# Shaping a minibinder against CheW

A tryptophan in a loop of the chemotaxis protein CheW, from Tolumonas, is the landmark of this binding site. Beside it lie hydrophobic strand residues and a stretch of loop carrying an aspartate and a leucine. The binder is a helical protein of 80 residues.

Target sequence: MLDVVSCHLPEIKKKEFPLDSSALSLFVFRLDDHLYALPLAAVERVTRAAAVTPVAHSASILQGVINVQGDLLPVINTRRMLSLPERELDIDDVFILIRNDQQRLVMIADAVHQVITTEASRIVPADHILSHNSPWQGLLVLDDGMVLIQDLAACMREFDEQIQTMPSKESLPHG

Starting binder: MERMYQKYRRRFVKLARENGERALQAVDLLVGLIRLLIDKGEATERSFRRVFNFLMEVFGVKDPRFRRIFEEFIREFRQN

Modelled complex:
């Protein structure tokens, strides 16, 4: 059972004028020496890593399941999902609980970095002409680093497709 | 500047197609970001190098011809 460990999200600076679809809040996390992001709106909560219950013959990106306040949630091996070098789960890792209208899942990161708000025009979109089914939405350049933005919708769609073809449902909660 | 950008974009894309999906992903972002930096007036050798080094590292692109093309681009950029 995971307790919700308060995520010390940085104060979000929002543009008060105008507030249109061009404003974007990003949850920034770290894997190894690099920064990655996903939409803040998709983040339900962040907790410290805990033991993950393995599941047999699961989808290639599935690490296992955890119990969060009575709900079993799938834990995604984020490195494998993003085709990054893998390593074993570390007790210092963090779990990022992600939610959309259809499902809840957990992603693993090395650490929380920051929440930032930026204009969509500052994000360099991935040009999918060159690479089909890219897991990347784009790139954001900061003064002190670069943030590679995950196409979360594409990643969740890939996971959902893998789950629909799995024979065992007792290993994966419906969200 | 447009002529130079398209010349090097074609060279990067051609090499990426020889190097697989990770290289395609890296080049997809690289050429888009170089365009954005040029369009916003932020085009400097330093900004191009930051972008190139980051993308080659993150995507694990090791073919040394990518850096060779990049250095030619930088040399031509300095002259313009």
């Amino acid at each position: 059972m995971l307790d919700v460990v308060s995520c010390h999200l940085p104060e979000i600076k929002k543009k008060e004028f105008p507030l249109d679809s061009s404003a974007l809040s990003l949850f920034v996390f770290r894997l190894d020496d690099h920064l990655y992001a996903l939409p803040l709106a998709a983040v339900e909560r962040v907790t410290r890593a805990a033991a993950v219950t393995p599941v047999a013959h699961s989808a290639s990106i599935l690490q296992g399941v955890i119990n969060v306040q009575g709900d079993l949630l799938p834990v995604i091996n984020t490195r494998r999902m993003l085709s990054l070098p893998e390593r074993e789960l570390d007790i210092d890792d963090v779990f990022i609980l992600i939610r959309n209208d259809q499902q809840r899942l957990v992603m693993i990161a090395d650490a929380v970095h920051q929440v930032i708000t930026t204009e969509a025009s500052r994000i360099v979109p991935a040009d999918h002409i060159l690479s089909h089914n890219s897991p990347w939405q784009g790139l954001l350049v900061l003064d002190d680093g670069m943030v590679l933005i995950q196409d979360l919708a594409a990643c969740m769609r890939e996971f959902d497709e893998q789950i629909q073809t799995m024979p065992s449902k007792e290993s994966l909660p419906h969200g | 500047m447009e002529r130079m950008y398209q010349k090097y974009r074609r060279r990067f894309v051609k090499l990426a197609r020889e190097n697989g999906e990770r290289a395609l992903q890296a080049v997809d972002l690289l050429v888009g970001l170089i365009r954005l930096l040029i369009d916003k007036g932020e085009a400097t050798e330093r900004s191009f190098r930051r972008v190139f080094n980051f993308l080659m590292e993150v995507f694990g692109v090791k073919d040394p011809r990518f850096r060779r093309i990049f250095e030619e681009f930088i040399r031509e950029f300095r002259q313009n």

All structures and binding effects here are computed estimates that only experiments could confirm. Each candidate makes one change to the parent sequence, meaning the best design so far, and only improvements are carried forward.

## D28G

Binder D28, in helix 2, rests against target D127 and L130 and hydrogen-bonds to the D127 backbone. Should D28G be considered a downgrade from the parent sequence?

No, it is a predicted upgrade, and it is kept. Glycine only grazes target P125, D127 and L130. Relief from crowding and from two neighbouring negative charges probably outweighs the lost hydrogen bond.

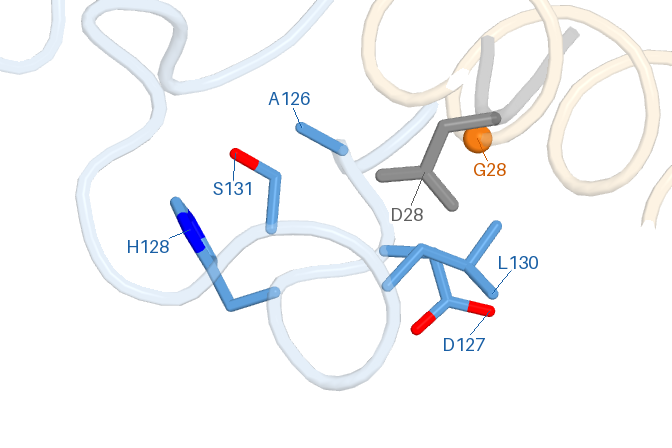
D28G is shown with the old side chain gray, the new residue orange, and target residues including D127 and L130 blue. The close-ups each come from a single predicted structure, whose polar contacts are dashed; only those that persist from model to model count as bonds in the text.

## S47L

Binder S47, in helix 3, has no lasting contact with CheW. Is the S47L candidate a stronger binder than the parent sequence?

Yes, it is predicted to be stronger, and L47 is carried forward. Leucine brushes target V141, while binder V51 settles against target L139. The change may extend the hydrophobic face presented to the strands.

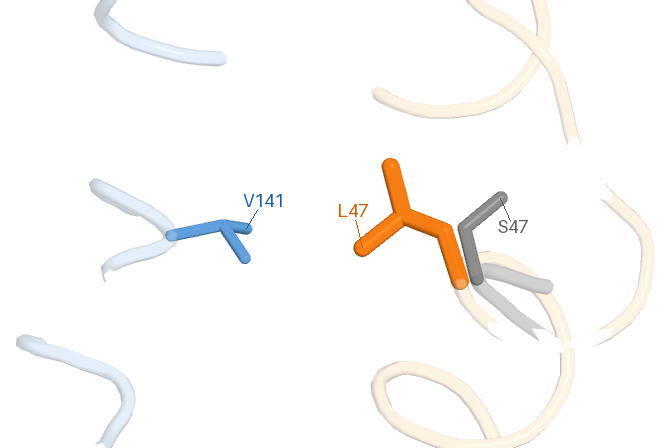
S47L is shown beside target V141.

## K40S

Binder K40, in helix 2, lightly touches target S121 and R122. Is K40S worse at binding than the parent sequence?

No, the predictions are comparable, so K40 stays. Serine makes no persistent contact, suggesting that the lysine contributes little.

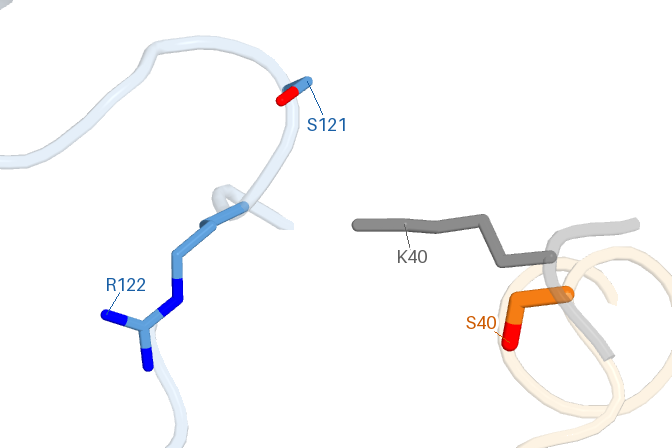
K40S is shown with target S121 and R122.

## F59G

Binder F59, in helix 3, lies against target W136 and L148. Should we worry that F59G might wreck binding?

Yes, binding is predicted to worsen greatly, and F59 stays. Glycine scarcely reaches W136, and binder Q25 loses its hydrogen bond to that tryptophan. Binder L29 and V58 gain contact with it but apparently cannot replace the missing ring.

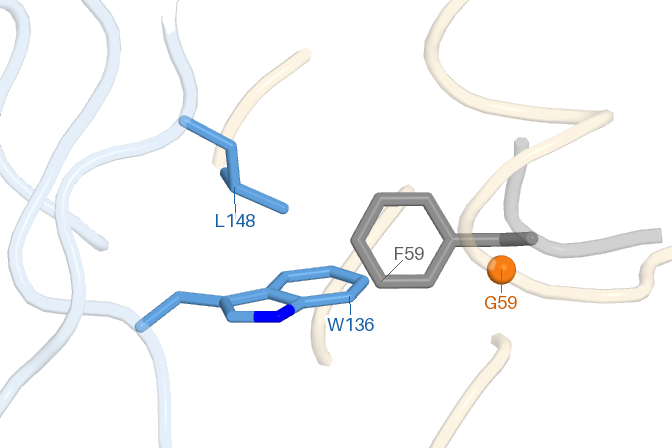
F59G is shown with target W136 and L148.

## G28R

Binder G28 skims target P125, D127 and L130. Does G28R count as a downgrade?

Yes, a large predicted downgrade, so glycine remains. Arginine lies against target I129 and L130 without forming a salt bridge to D127. Elsewhere, packing shifts, with binder Q25 easing off target W136 and binder F54 off target L148. A long side chain here probably disturbs how the helix sits against the loop.

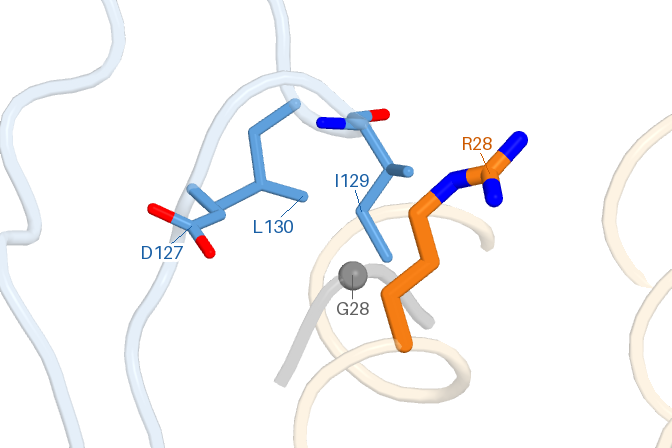
G28R is shown with target D127, I129 and L130.

## V27L

Binder V27, in helix 2, just reaches target L130. Does V27L make a stronger binder?

No, the two are computed to be equivalent, and V27 stays. Leucine makes the same glancing contact, so its extra bulk seems to go unused.

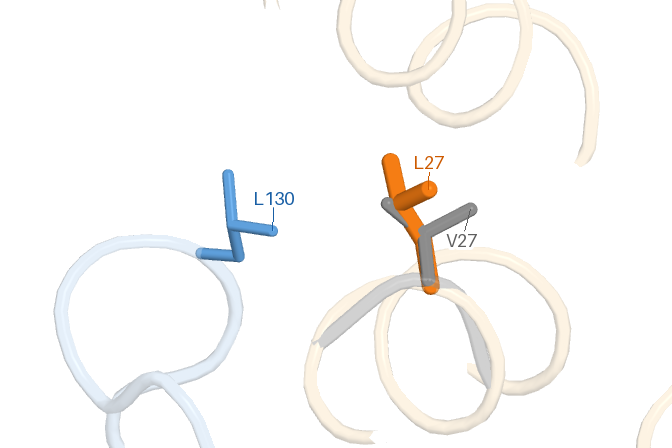
V27L is shown beside target L130.

## R17V

Binder R17, in helix 1, also grazes target L130. Does R17V bind less well than the parent sequence?

No, modelled binding is comparable, and R17 is retained. Valine has no regular target partner, although binder E57 gains packing against target H34. Position 17 appears peripheral.

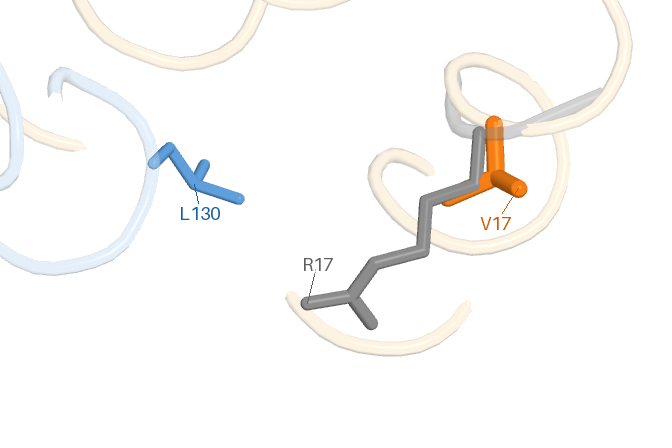
R17V is shown with target L130.

## R50K

Binder R50, in helix 3, hydrogen-bonds to the backbone of target L142 and leans on M146. Is there reason to fear that R50K ruins binding?

No, predicted binding is essentially unchanged, and R50 stays. Lysine keeps the M146 contact without the hydrogen bond. Either that bond matters little, or new packing elsewhere, against target L130 and S131, compensates.

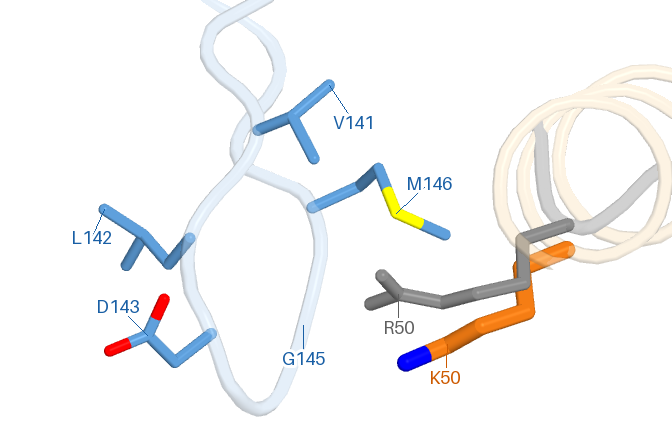
R50K is shown with target residues including L142 and M146.

## V31R

Binder V31, in helix 2, has only a faint contact with target L130. Should V31R be considered a step down?

No, it is a predicted step up and joins the parent sequence. Arginine forms a salt bridge with target D127, while binder R9 loses its own. Binder R22 gains a hydrogen bond to the backbone of target S83, and binder L24 meets target L130. Since one bridge replaces another, the benefit may come from these other contacts, or from exchanging beta-branched valine for a residue better suited to a helix.

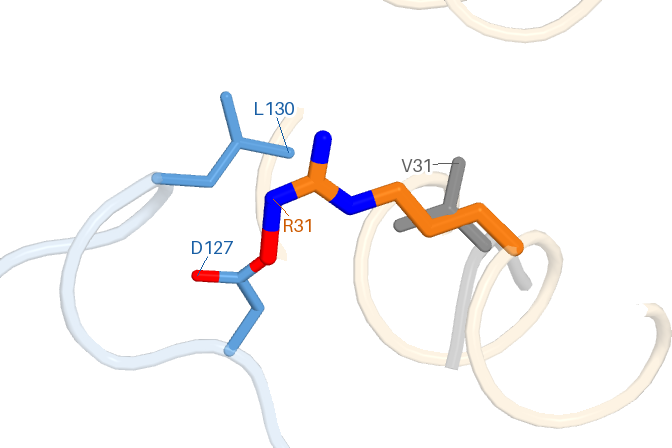
V31R is shown with target D127 and L130.

## L29F

Binder L29, in helix 2, sits against target A126 and G138. Is L29F a stronger binder than the parent sequence?

No, it is predicted to be equivalent, so L29 stays. Phenylalanine keeps both contacts and also reaches target W136, L139 and L148, while binder R22 loses its hold on target S83. This hydrophobic patch seems to accept a larger group without rewarding it.

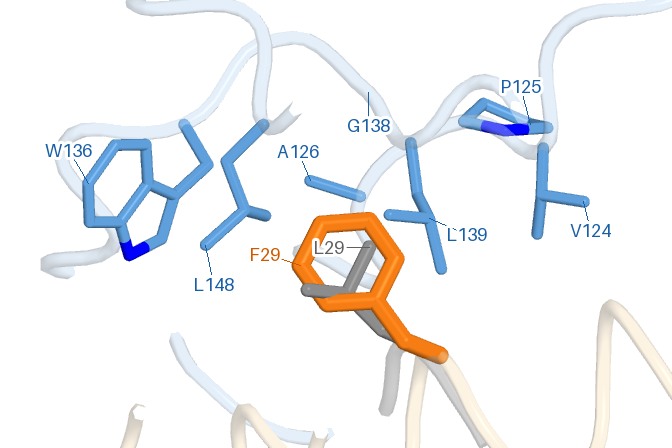
L29F is shown with target residues including A126, W136, G138, L139 and L148.

## L33A

Binder L33, in helix 2, presses against target V124. Is L33A worse at binding?

No, it is predicted to be far better and becomes the parent sequence. Alanine still contacts V124, and binder L36 now meets target R122. Binder R50 leaves target M146 and hydrogen-bonds to the D143 backbone. The smaller side chain may let the helices seat more comfortably, even though binder K40 now lies near the like charge of target R122.

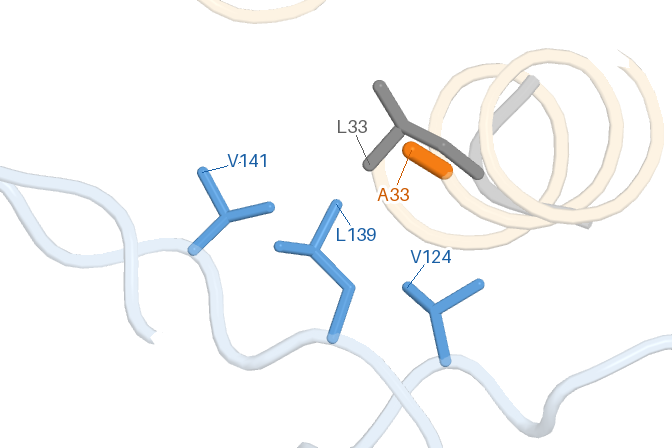
L33A is shown with target V124, L139 and V141.

## E42K

Binder E42, in a loop, forms a salt bridge with target R122. Should we worry that E42K might wreck binding?

No, it seems to leave predicted binding alone, and E42 stays. Lysine finds no stable partner, but binder K40 also ceases to sit near R122. The lost attraction and the relieved repulsion may roughly cancel.

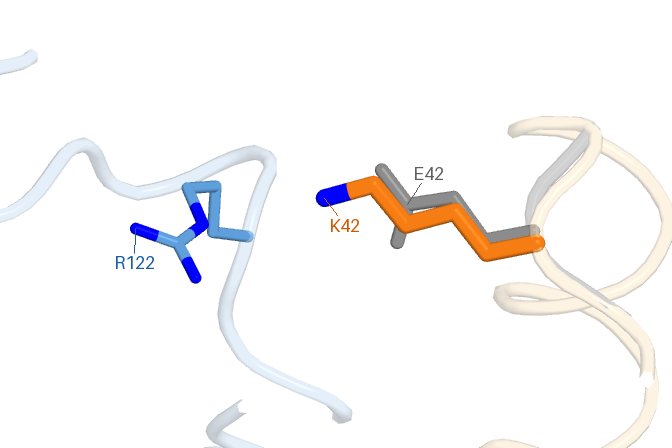
E42K is shown with target R122.

## R31M

Binder R31 pairs with the negative charge of target D127. Is R31M a downgrade from the parent sequence?

No, the prediction is essentially a lateral move, so R31 remains. Methionine makes no lasting target contact, and binder R9 resumes its salt bridge with D127. This suggests that a helix-friendly residue at position 31 need not supply the charge itself.

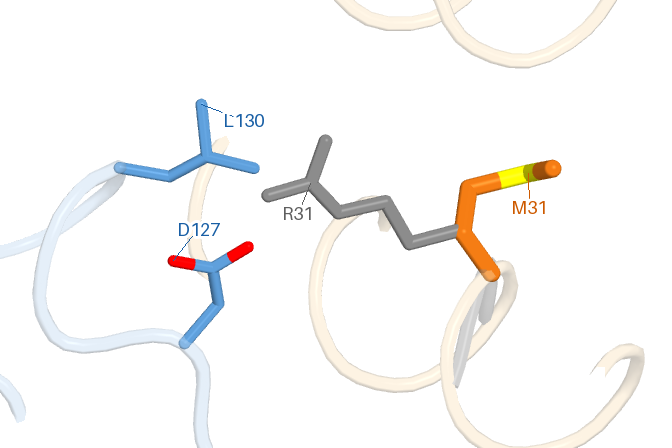
R31M is shown with target D127 and L130.

## R50Q

Binder R50 now hydrogen-bonds to the backbone of target D143 and rests on D144. Does R50Q bind more strongly?

No, computed binding is equivalent, and R50 stays. Glutamine only brushes target D143 and M146. Together with the lysine result, this suggests that the particular contacts of arginine are dispensable.

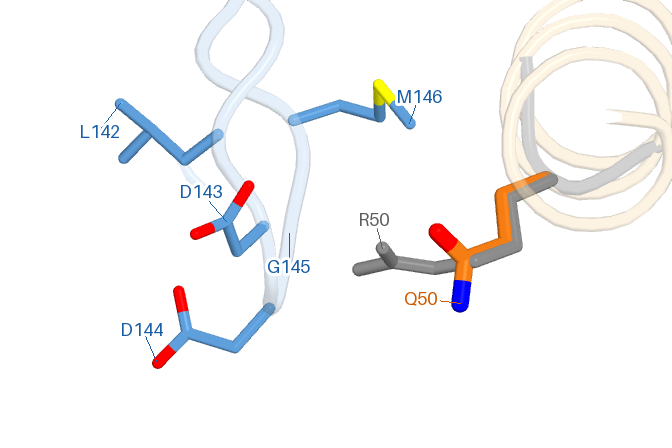
R50Q is shown with target residues including D143, D144 and M146.

## F59W

Binder F59 still nestles against target W136 and L148. Is F59W a poorer binder than the parent sequence?

Yes, it is predicted to be worse, and F59 is retained. Tryptophan touches the same partners, but hydrogen bonds disappear between binder Q25 and target W136, and between binder R22 and the backbone of target L82 and S83. The larger ring probably displaces its polar neighbours.

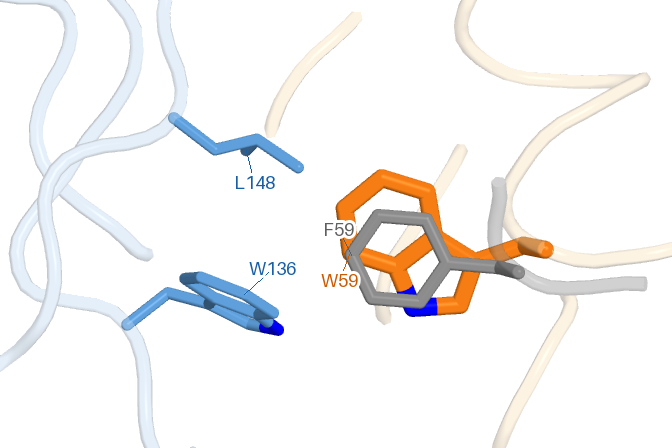
F59W is shown with target W136 and L148.

## L29R

Binder L29 covers target A126 and G138. Is there cause for concern that L29R spoils binding?

Yes, binding is predicted to worsen sharply, so L29 stays. Arginine lies against target W136 instead, and binder Q25 and R22 lose their hydrogen bonds to the target. A charged group is probably a poor match for a patch that accepts both leucine and phenylalanine.

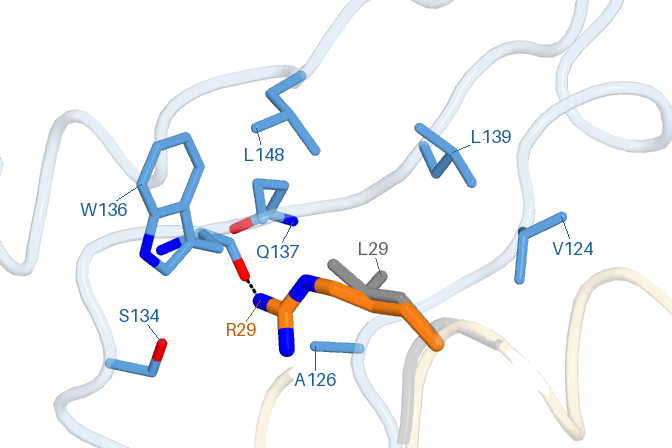
L29R is shown with target residues including A126, W136 and L139.

## F54I

Binder F54, in helix 3, contacts target H34, L139 and M146. Should F54I be regarded as a downgrade?

No, it is modelled as a sideways move, and F54 stays. Isoleucine keeps the H34 and M146 contacts, while binder L29 picks up target L139. A hydrophobic side chain seems sufficient here, even without a ring.

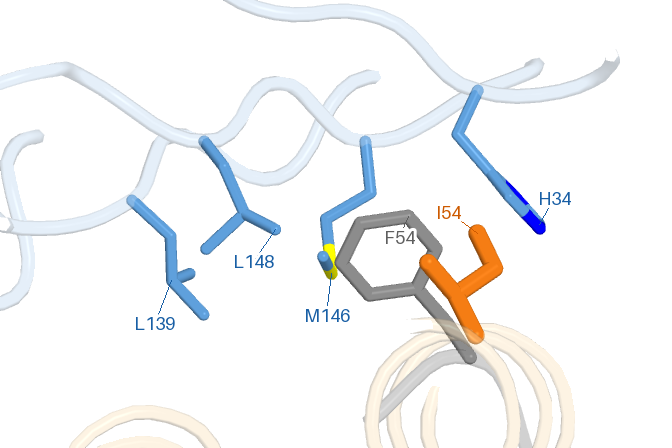
F54I is shown with target H34, L139, M146 and L148.

## G32I

Binder G32, in helix 2, makes slight contact with target V124. Is G32I a stronger binder than the parent sequence?

No, it is predicted to be weaker, so glycine remains. Isoleucine presses on target V124, P125 and D127, but binder L36 loses target R122, and binder R22 loses its hydrogen bond to target S83. The added bulk may wedge the helix out of position despite making new contacts.

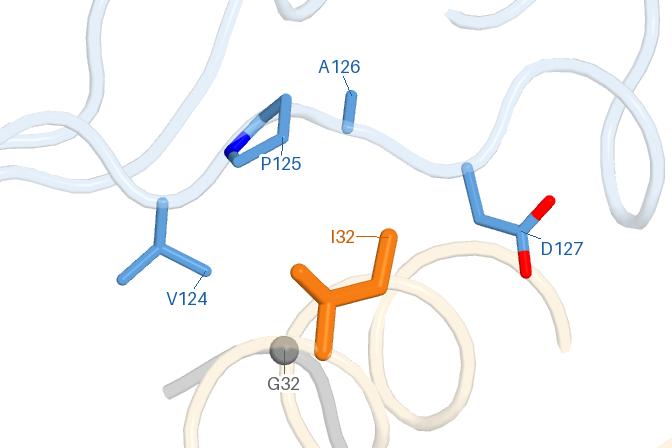
G32I is shown with target V124, P125, A126 and D127.

## D28G, V31R, L33A and S47L together

The best design is the L33A candidate, which also carries D28G, S47L and V31R. It is predicted to bind far better than the starting binder, and its interface is modelled with confidence.

Final binder: MERMYQKYRRRFVKLARENGERALQAVGLLRGAIRLLIDKGEATERLFRRVFNFLMEVFGVKDPRFRRIFEEFIREFRQN

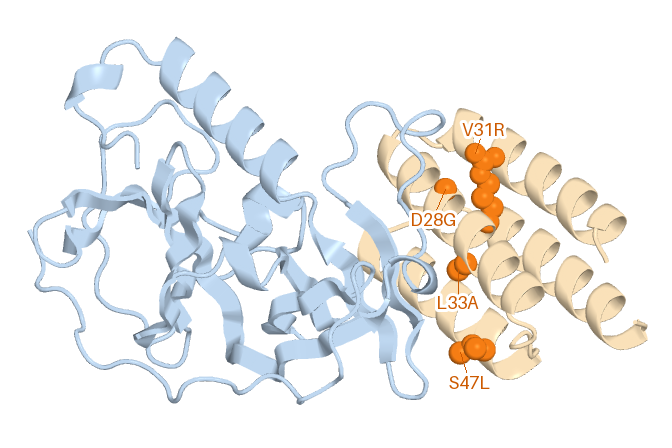
The whole final complex is shown with the target pale blue, the binder pale orange, and side chains that differ from the start as orange spheres.

## What CheW wants from a binder

The predictions favor small residues where binder helix 2 passes the target stretch from V124 to L130: glycine at 28 and 32, and alanine at 33. The larger residues tried at these positions all fare worse, even when they touch more of the target.

They also favor a hydrophobic face toward target W136 and the nearby strands. On the binder, this means phenylalanine at 59, leucine or phenylalanine at 29, phenylalanine or isoleucine at 54, and leucine over serine at 47. Hydrogen bonds from binder Q25 and R22 look worth preserving, since several weaker candidates lose them, though neither position is tested directly. At binder position 31, arginine improves on valine, and methionine does about as well as arginine. Binder positions 17, 27, 40, 42 and 50 tolerate the changes tried.

For predicted binding, the things to avoid in the binder are aspartate or arginine at 28, bulk at 32 or 33, arginine at 29, and either removing or enlarging the ring at 59.